Researcher: The site on our target, a MoaD/ThiS family protein from an uncultured archaeon, mixes arginines and a glutamate with greasy side chains and exposed backbone. How can an antibody Fv satisfy them all?

The target sequence is MERNGTRETGRPGRPDIRLDGRKTAVVGRPGSVRELLALLKISPQEALVRVDGKIRPDGFGLAGAKKVEIIRVVFGG

The starting design is VH: QVQLVQSGGGVVQPGRSLKLSCLASGYTFDLYQMNWVKQRPGRGLEWIGRIRPSNGETHYNQDFKDRFTISRDKSKNTLYLQMNSLRPEDTAVYYCARDTVTGLADWGQGTLVTVSS VL: DIQMTQSPSTLSASVGDRVTITCKASENVDEILSWYQQKPGKAPKLLIYGASSLETGVPSRFSGSGSGTDFTLTISSLQPDDFATYYCGQQYSETLTFGQGTKVEVK

A model of the two together, with the target as the first chain:
């Protein structure tokens, strides 16, 4: 990873994380959709994750994400 | 059940090196960031840094990054702290701790390092 | 780095007292503020996360409040098991920082 402008003093942004529309506190810093779902104890099979407006697979990285929405889905029996 | 079992401490002379270990079990090691925390005798908690086990990415407290290196071995579910050029002020208990949704919820038992001539 | 300052450094109290500890951050940390309890010879134990949420198994006499830069831990009626040192810690930034600690001791 190449650092550009290493003099940046800005604070790291934390994404707005929502579970089924409600703001959800996540203290850990997940680096991917998979890590986020693990922190929340949600199986990748039971939820869709939208990162900045677009549905993403569980391997998708969250660096720089501003809004992450977790949408639980109903599974047939 | 999550367990973090620490080892590798001891008494060492100034200027020497030491590598601490933290063996993790009871969860999927790759999915949670891991931290090292220092506590000098009678003093408060001081964060050393953290690592993302899946890719090895680290973040450090600037006070430690020139002499301390955090690494892991995914095949052994083990977190490491390499400490170089040890000084008397490095005498402390060192903890490993796992990030969870609630913060540092899981802690190892601590490893004492004594740096003395 | 975000500096965390606790007050007081030491607090003498009796069983049954209401205990209040404050933590001030040098910069906004939203609600990403945790409280830890530590007894001698033991690892820290997480009590409160997200400023006000109780970790599983923590007695309801513990409560937390605040957001932004000013935070408070309250023990509504101190019990013998509560004599310990308490730390706040922020994880809002990429560097985790702790307050210097507050020792709650027998009056």
């Amino acid at each position: 990873m190449e650092r550009n402008g290493t003099r940046e003093t800005g604070r790291p942004g934390r994404p707005d994380i929502r579970l089924d529309g409600r703001k959800t506190a996540v203290v850990g810093r997940p680096g991917s959709v998979r890590e986020l779902l693990a922190l929340l104890k949600i199986s990748p099979q039971e939820a869709l994750v939208r990162v900045d407006g677009k549905i993403r697979p569980d391997g998708f990285g969250l660096a720089g994400a501003k809004k992450v929405e977790i949408i639980r889905v109903v599974f047939g029996g | 059940q999550v367990q973090l079992v620490q080892s590798g401490g001891g008494v060492v002379q100034p200027g020497r090196s030491l590598k601490l270990s933290c063996l993790a079990s009871g969860y999927t090691f790759d999915l949670y960031q891991m931290n090292w925390v220092k506590q000098r005798p009678g003093r408060g908690l001081e964060w050393i840094g953290r690592i993302r086990p899946s890719n090895g990415e680290t973040h450090y407290n600037q006070d430690f990054k020139d002499r301390f290196t955090i690494s892991r071995d995914k095949s052994k579910n083990t977190l490491y702290l390499q400490m170089n050029s040890l000084r008397p002020e490095d005498t402390a208990v060192y903890y490993c701790a796992r990030d969870t949704v609630t913060g540092l919820a899981d802690w190892g038992q601590g490893t004492l390092v004594t740096v003395s001539s | 780095d975000i500096q965390m300052t606790q007050s007081p450094s030491t607090l003498s109290a009796s069983v049954g007292d209401r205990v209040t500890i404050t933590c001030k951050a040098s910069e906004n940390v939203d609600e990403i503020l945790s409280w830890y309890q530590q007894k001698p010879g033991k690892a820290p134990k997480l009590l409160i996360y997200g400023a006000s949420s109780l970790e599983t198994g923590v007695p309801s006499r513990f409560s937390g409040s605040g957001s932004g830069t000013d935070f408070t831990l309250t023990i509504s009626s101190l019990q013998p098991d509560d004599f310990a040192t308490y730390y706040c810690g922020q994880q809002y930034s990429e560097t985790l920082t702790f307050g210097q600690g507050t020792k709650v001791e027998v009056k």

Modeller: Every structure and outcome here is computed, and none is measured. HC and LC mark the binder's heavy and light chains, each numbered sequentially; residues without either label are the target's.

Researcher: The opening round puts aspartate in place of HC Tyr32, which lies against Ala38 and Leu39 and hydrogen-bonds to the Ala38 backbone. Tyrosine goes in place of LC Asn28, which has no steady contact. Do these edits make the binder stickier?

Modeller: No, far less sticky by prediction, with no reliable pose. A charge probably suits that greasy helical patch poorly, though either edit could be responsible.

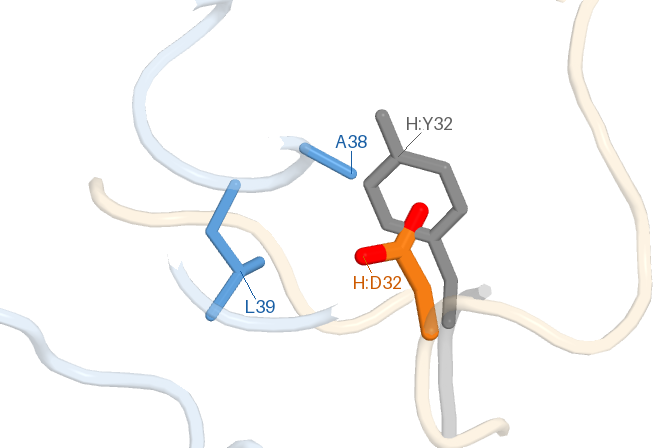
Aspartate in place of HC Tyr32 beside Ala38 and Leu39, with old side chains gray, new ones orange and target residues blue. In every panel, a dashed line is a polar contact in that particular model; the description keeps to bonds found in a majority of the models.

Researcher: Take isoleucine in place of both LC Gly50, which grazes Val27, and LC Gln91, which rests on Val27 and bonds through its backbone to Arg14. Can this variant out-bind the starting design?

Modeller: No, the prediction is about a tie, so neither edit stays. LC Ile50 reaches Ala25 and Val27 without evident benefit. LC Ile91 keeps both contacts, plausibly because the backbone bond needs no particular side chain.

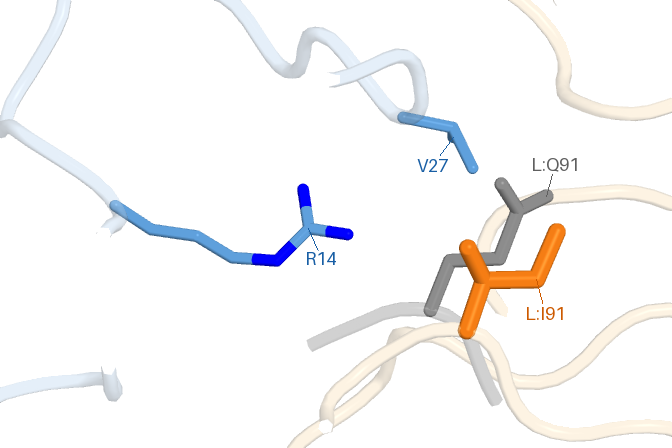
Isoleucine in place of LC Gln91, with Arg14 and Val27.

Researcher: With arginine in place of HC Asp99 and tryptophan in place of HC Gly103, which only brush Leu39 and Val27 respectively, is the binder a weaker or stronger partner?

Modeller: Much weaker, the prediction suggests, and no pose is dependable. Added bulk may crowd the HC's third binding loop, or the new positive charge may repel the target's arginines.

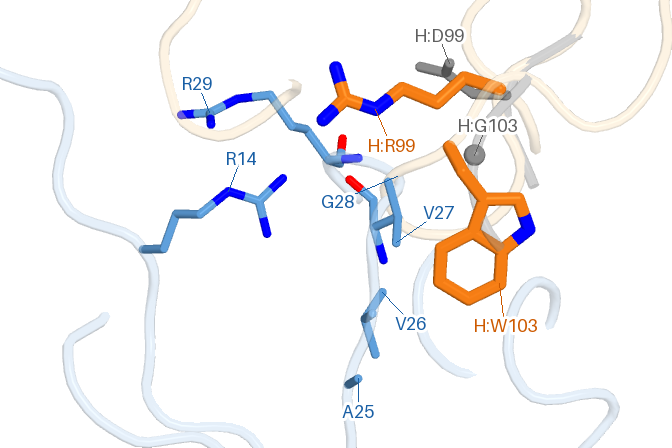
Arginine in place of HC Asp99 and tryptophan in place of HC Gly103, overlaid on the earlier pose near Arg14 and Ala25 through Arg29.

Researcher: Now proline goes in place of LC Glu27, which has no steady contact, and tryptophan in place of LC Glu94, which grazes Arg29. Is the binder stickier?

Modeller: Yes, it is predicted to be stickier, and becomes the best design so far. LC Trp94 lies against Arg29, while LC Pro27 makes no lasting contact. The pose shifts: HC Ser54 hydrogen-bonds to Glu35, and HC Arg52 trades its bond to the Arg29 backbone for contact with Gly31. An aromatic face suits arginine's flat, charged tip, which may explain the gain, though proline could contribute.

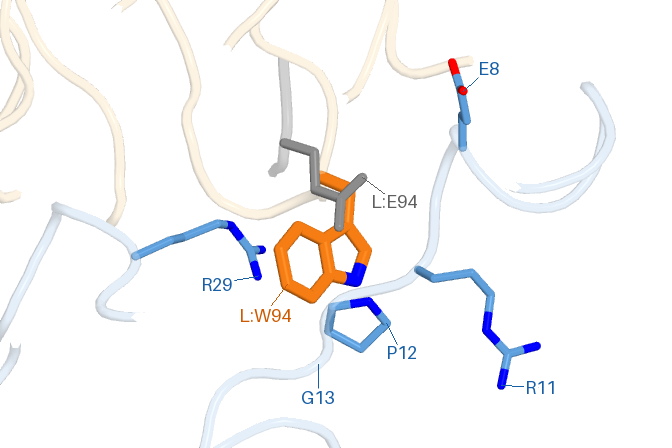
Tryptophan in place of LC Glu94, with Arg29, Arg11 and Pro12.

Researcher: Can aspartate in place of HC Gly103, which skims Val27, out-bind that design?

Modeller: No, it falls short in the prediction. The aspartate presses on Val27 and the pose moves. HC Arg52 regains its bond to Arg29, but LC Tyr92 loses a backbone bond to Arg14. There may be little room here, and valine offers a carboxylate no partner.

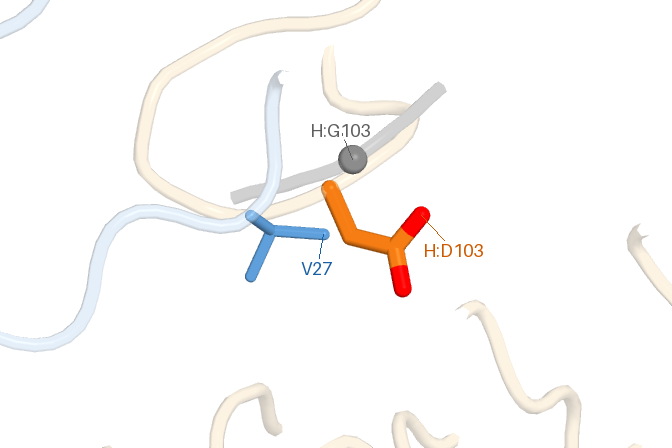
Aspartate in place of HC Gly103, beside Val27.

Researcher: HC Arg52 touches Gly31 and forms a salt bridge with Glu35; LC Ser93 bonds through its backbone to Arg29. With glutamate in place of the arginine and asparagine in place of the serine, is the partner weaker or stronger?

Modeller: Far weaker, as modelled. HC Glu52 faces the like charge of Glu35, and LC Asn93 only brushes Arg11 and Pro12. HC Ser54 and LC Tyr92 lose hydrogen bonds, although HC Asp99 gains one. Repulsion is the likeliest cause.

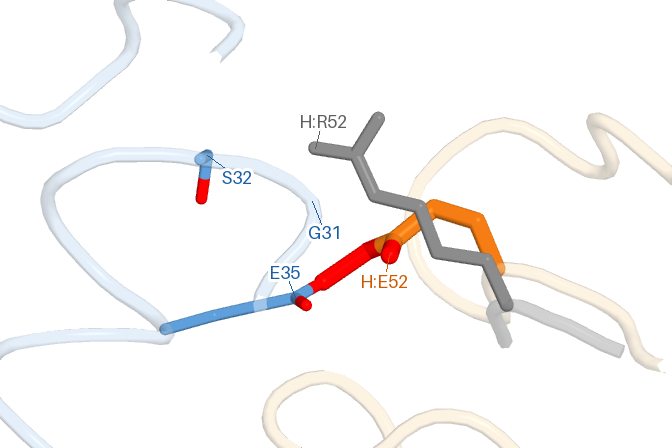
Glutamate in place of HC Arg52, with Gly31, Ser32 and Glu35.

Researcher: Consider aspartate in place of HC Glu57, which has no steady contact, and phenylalanine in place of LC Gln91, which meets Arg14 and Val27. Does that make it stickier?

Modeller: No, predicted stickiness drops. LC Phe91 keeps both contacts and HC Asp57 gains none, so the contacts leave the loss unexplained.

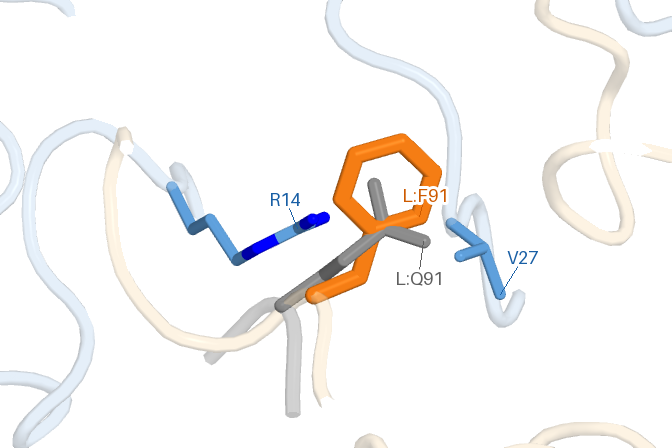
Phenylalanine in place of LC Gln91, with Arg14 and Val27.

Researcher: Can histidine in place of HC Gly103, at the edge of Val27, out-bind the best design so far?

Modeller: No, it is predicted to fall far short, with no trustworthy pose. Since aspartate also loses, this position probably needs glycine's small size or backbone freedom.

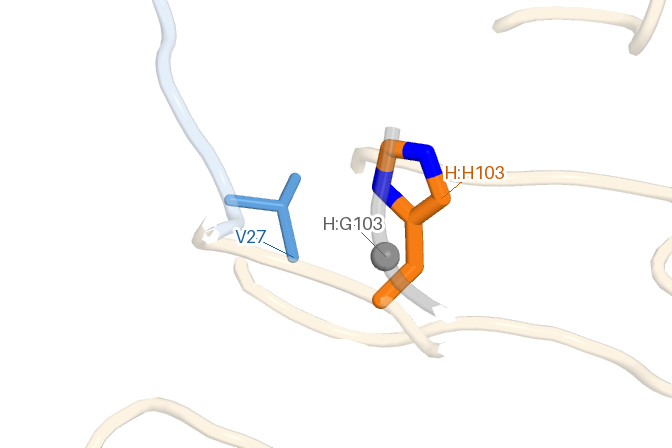
Histidine in place of HC Gly103, overlaid on the earlier pose beside Val27.

Researcher: HC Leu31 nestles against Arg34 and Ala38. Does lysine in its place give a weaker or stronger partner?

Modeller: Much weaker, it appears from the prediction, which yields no convincing pose. Lysine presumably sacrifices leucine's fit while bringing positive charge near Arg34.

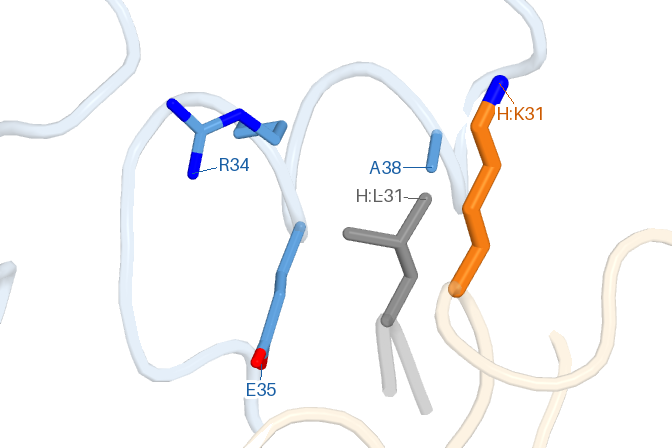
Lysine in place of HC Leu31, with Arg34, Glu35 and Ala38.

Researcher: This round has aspartate in place of HC Gln33, which hydrogen-bonds to the Arg29 backbone, and methionine in place of HC Glu57, which lacks a steady contact. Is it stickier?

Modeller: No, the computed binding is far weaker. HC Asp33 only grazes Arg29, and the methionine finds no partner. HC Arg52 swaps Gly31 for the Arg29 backbone, and LC Ile32 meets Val27. The lost bond may matter: unlike glutamine, a charged aspartate side chain cannot donate one.

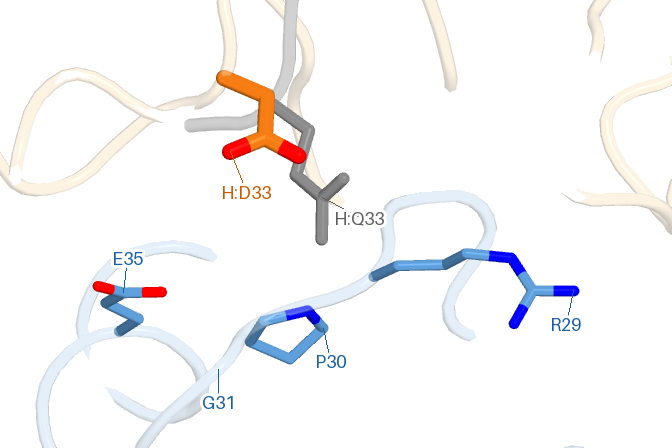
Aspartate in place of HC Gln33, with Arg29 through Gly31 and Glu35.

Researcher: Can serine in place of HC Leu31, against Arg34 and Ala38, out-bind the best design so far?

Modeller: No, it falls far short in the model, without a credible pose. Serine adds no charge, so the loss of leucine's greasy surface looks sufficient to do harm.

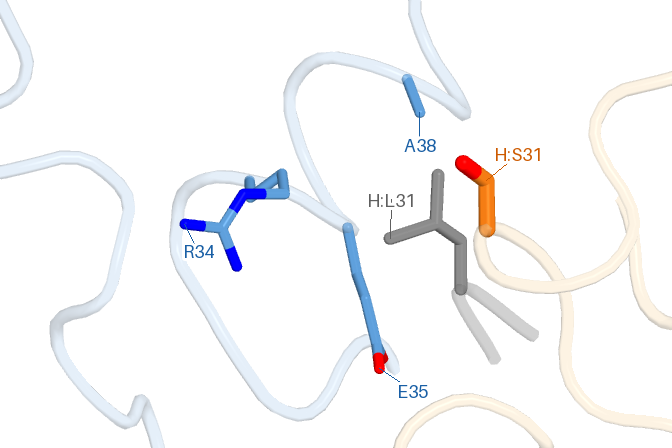
Serine in place of HC Leu31, with Arg34, Glu35 and Ala38.

Researcher: What about valine in place of that same leucine, plus aspartate in place of LC Ile32, which leans on Arg14? Weaker or stronger?

Modeller: Far weaker, by prediction. Yet HC Val31 touches Arg34, Glu35 and Ala38, and LC Asp32 forms a salt bridge with Arg14. The pose shifts, adding bonds to Arg29 but breaking the one from LC Tyr92 to Arg14. Shorter side chains may fit less well despite their new contacts; the blame cannot be divided.

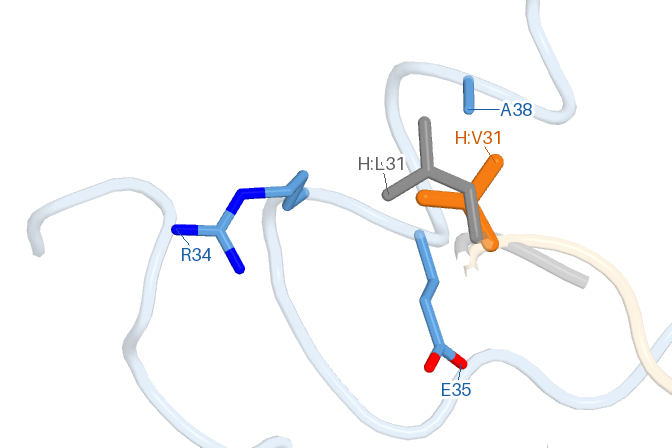
Valine in place of HC Leu31, with Arg34, Glu35 and Ala38.

Researcher: HC Tyr32 covers Ala38 and Leu39 and bonds to the Ala38 backbone. Does phenylalanine in its place make the binder stickier?

Modeller: Yes, stickier in the prediction, and it is now the best design so far. The ring keeps both contacts without the hydrogen bond. This patch seems to reward the hydrophobic ring, while the hydroxyl's bond may not repay the cost of shedding water.

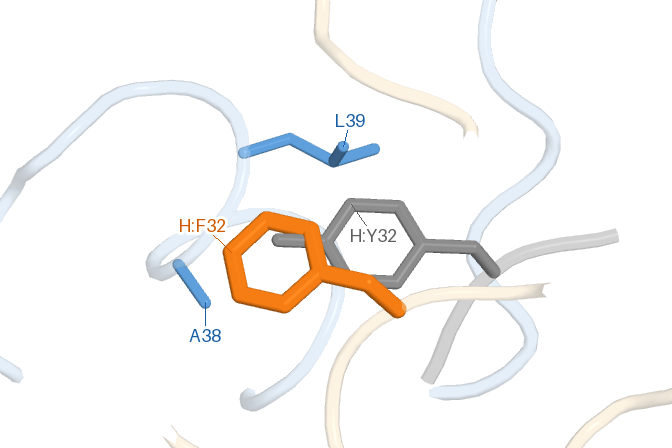
Phenylalanine in place of HC Tyr32, with Ala38 and Leu39.

Researcher: Take asparagine in place of HC Gln33, bonded to the Arg29 backbone, and aspartate in place of LC Leu96, which has no steady contact. Can this out-bind the phenylalanine design?

Modeller: Yes, it is predicted to, and both edits carry forward. HC Asn33 keeps the bond, and LC Gln91 gains a backbone bond to Arg29. LC Asp96 makes no lasting contact. The shorter amide may seat the target loop better, or the acid may attract its arginines from a distance.

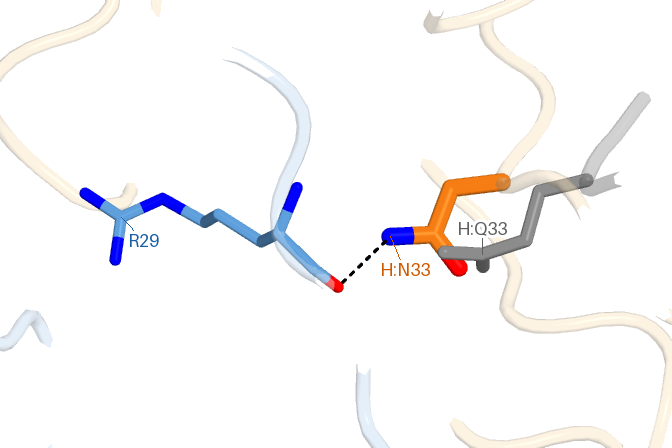
Asparagine in place of HC Gln33, beside Arg29.

Researcher: With lysine in place of HC Asp30, which brushes Glu35, and tryptophan in place of HC Asn33, bonded to Arg29, is the partner weaker or stronger?

Modeller: Weaker, the model suggests. HC Trp33 retains the bond, and HC Arg50 no longer sits near the like charge of Arg29, but HC Lys30 approaches Arg34. That new repulsion or tryptophan's bulk could be the cost.

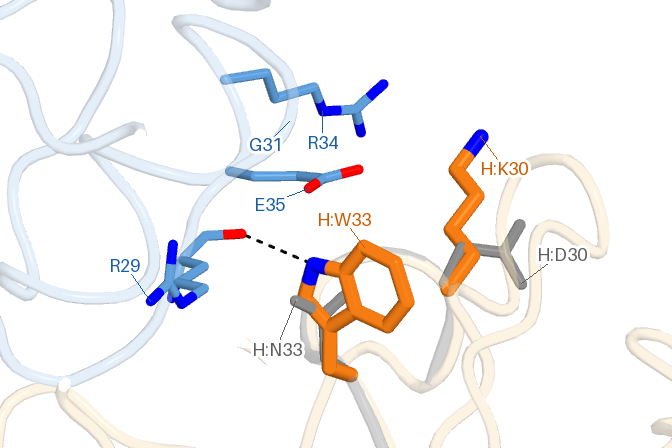
Lysine in place of HC Asp30 and tryptophan in place of HC Asn33, with Arg29, Gly31, Arg34 and Glu35.

Researcher: Does aspartate in place of HC Arg52, which touches Gly31 and pairs with Glu35, make the binder stickier?

Modeller: No, far less sticky by prediction. The salt bridge gives way to two neighboring negative charges, as with glutamate. Since this edit stands alone, it supports the arginine's importance.

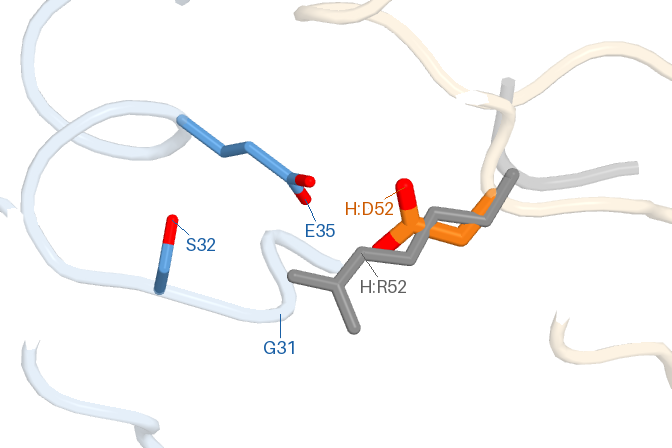
Aspartate in place of HC Arg52, with Gly31, Ser32 and Glu35.

Researcher: Which design comes out best overall?

Modeller: The one with HC Phe32 and Asn33 and LC Pro27, Trp94 and Asp96. It is predicted to bind far better than the start, with a confidently modelled interface.

Its sequence is VH: QVQLVQSGGGVVQPGRSLKLSCLASGYTFDLFNMNWVKQRPGRGLEWIGRIRPSNGETHYNQDFKDRFTISRDKSKNTLYLQMNSLRPEDTAVYYCARDTVTGLADWGQGTLVTVSS VL: DIQMTQSPSTLSASVGDRVTITCKASPNVDEILSWYQQKPGKAPKLLIYGASSLETGVPSRFSGSGSGTDFTLTISSLQPDDFATYYCGQQYSWTDTFGQGTKVEVK

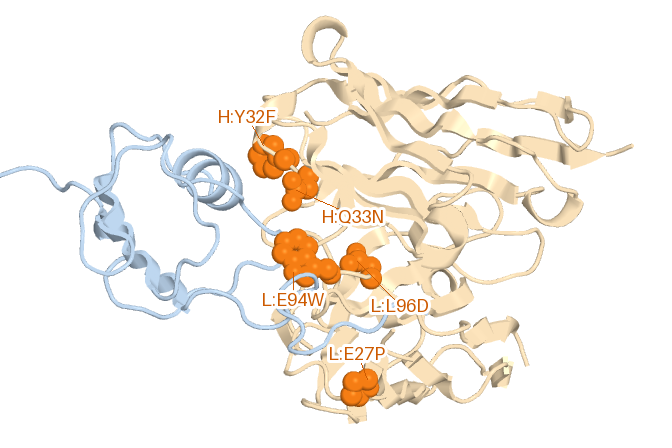
The final complex, with the target pale blue, the binder pale orange and side chains that differ from the start as orange spheres.

Researcher: What does this target want from a binder?

Modeller: Along the helix, the predictions favor leucine at HC 31 against Arg34 and Ala38, phenylalanine at HC 32 over Ala38 and Leu39, and arginine at HC 52, with HC Ser54, facing Glu35. Around Arg29, they favor a small amide at HC 33 and tryptophan at LC 94, though each arrives alongside another edit. HC Thr100 and Val101 pair backbones with Gly28 and Val27, while the backbone of LC 91 through 93 holds Arg14 and Arg29.

They favor keeping glycine at HC 103, and avoiding acids at HC 52, polar replacements for HC Leu31 and, less certainly, positive charge near Arg34. An extra contact, even a salt bridge, does not by itself improve predicted binding.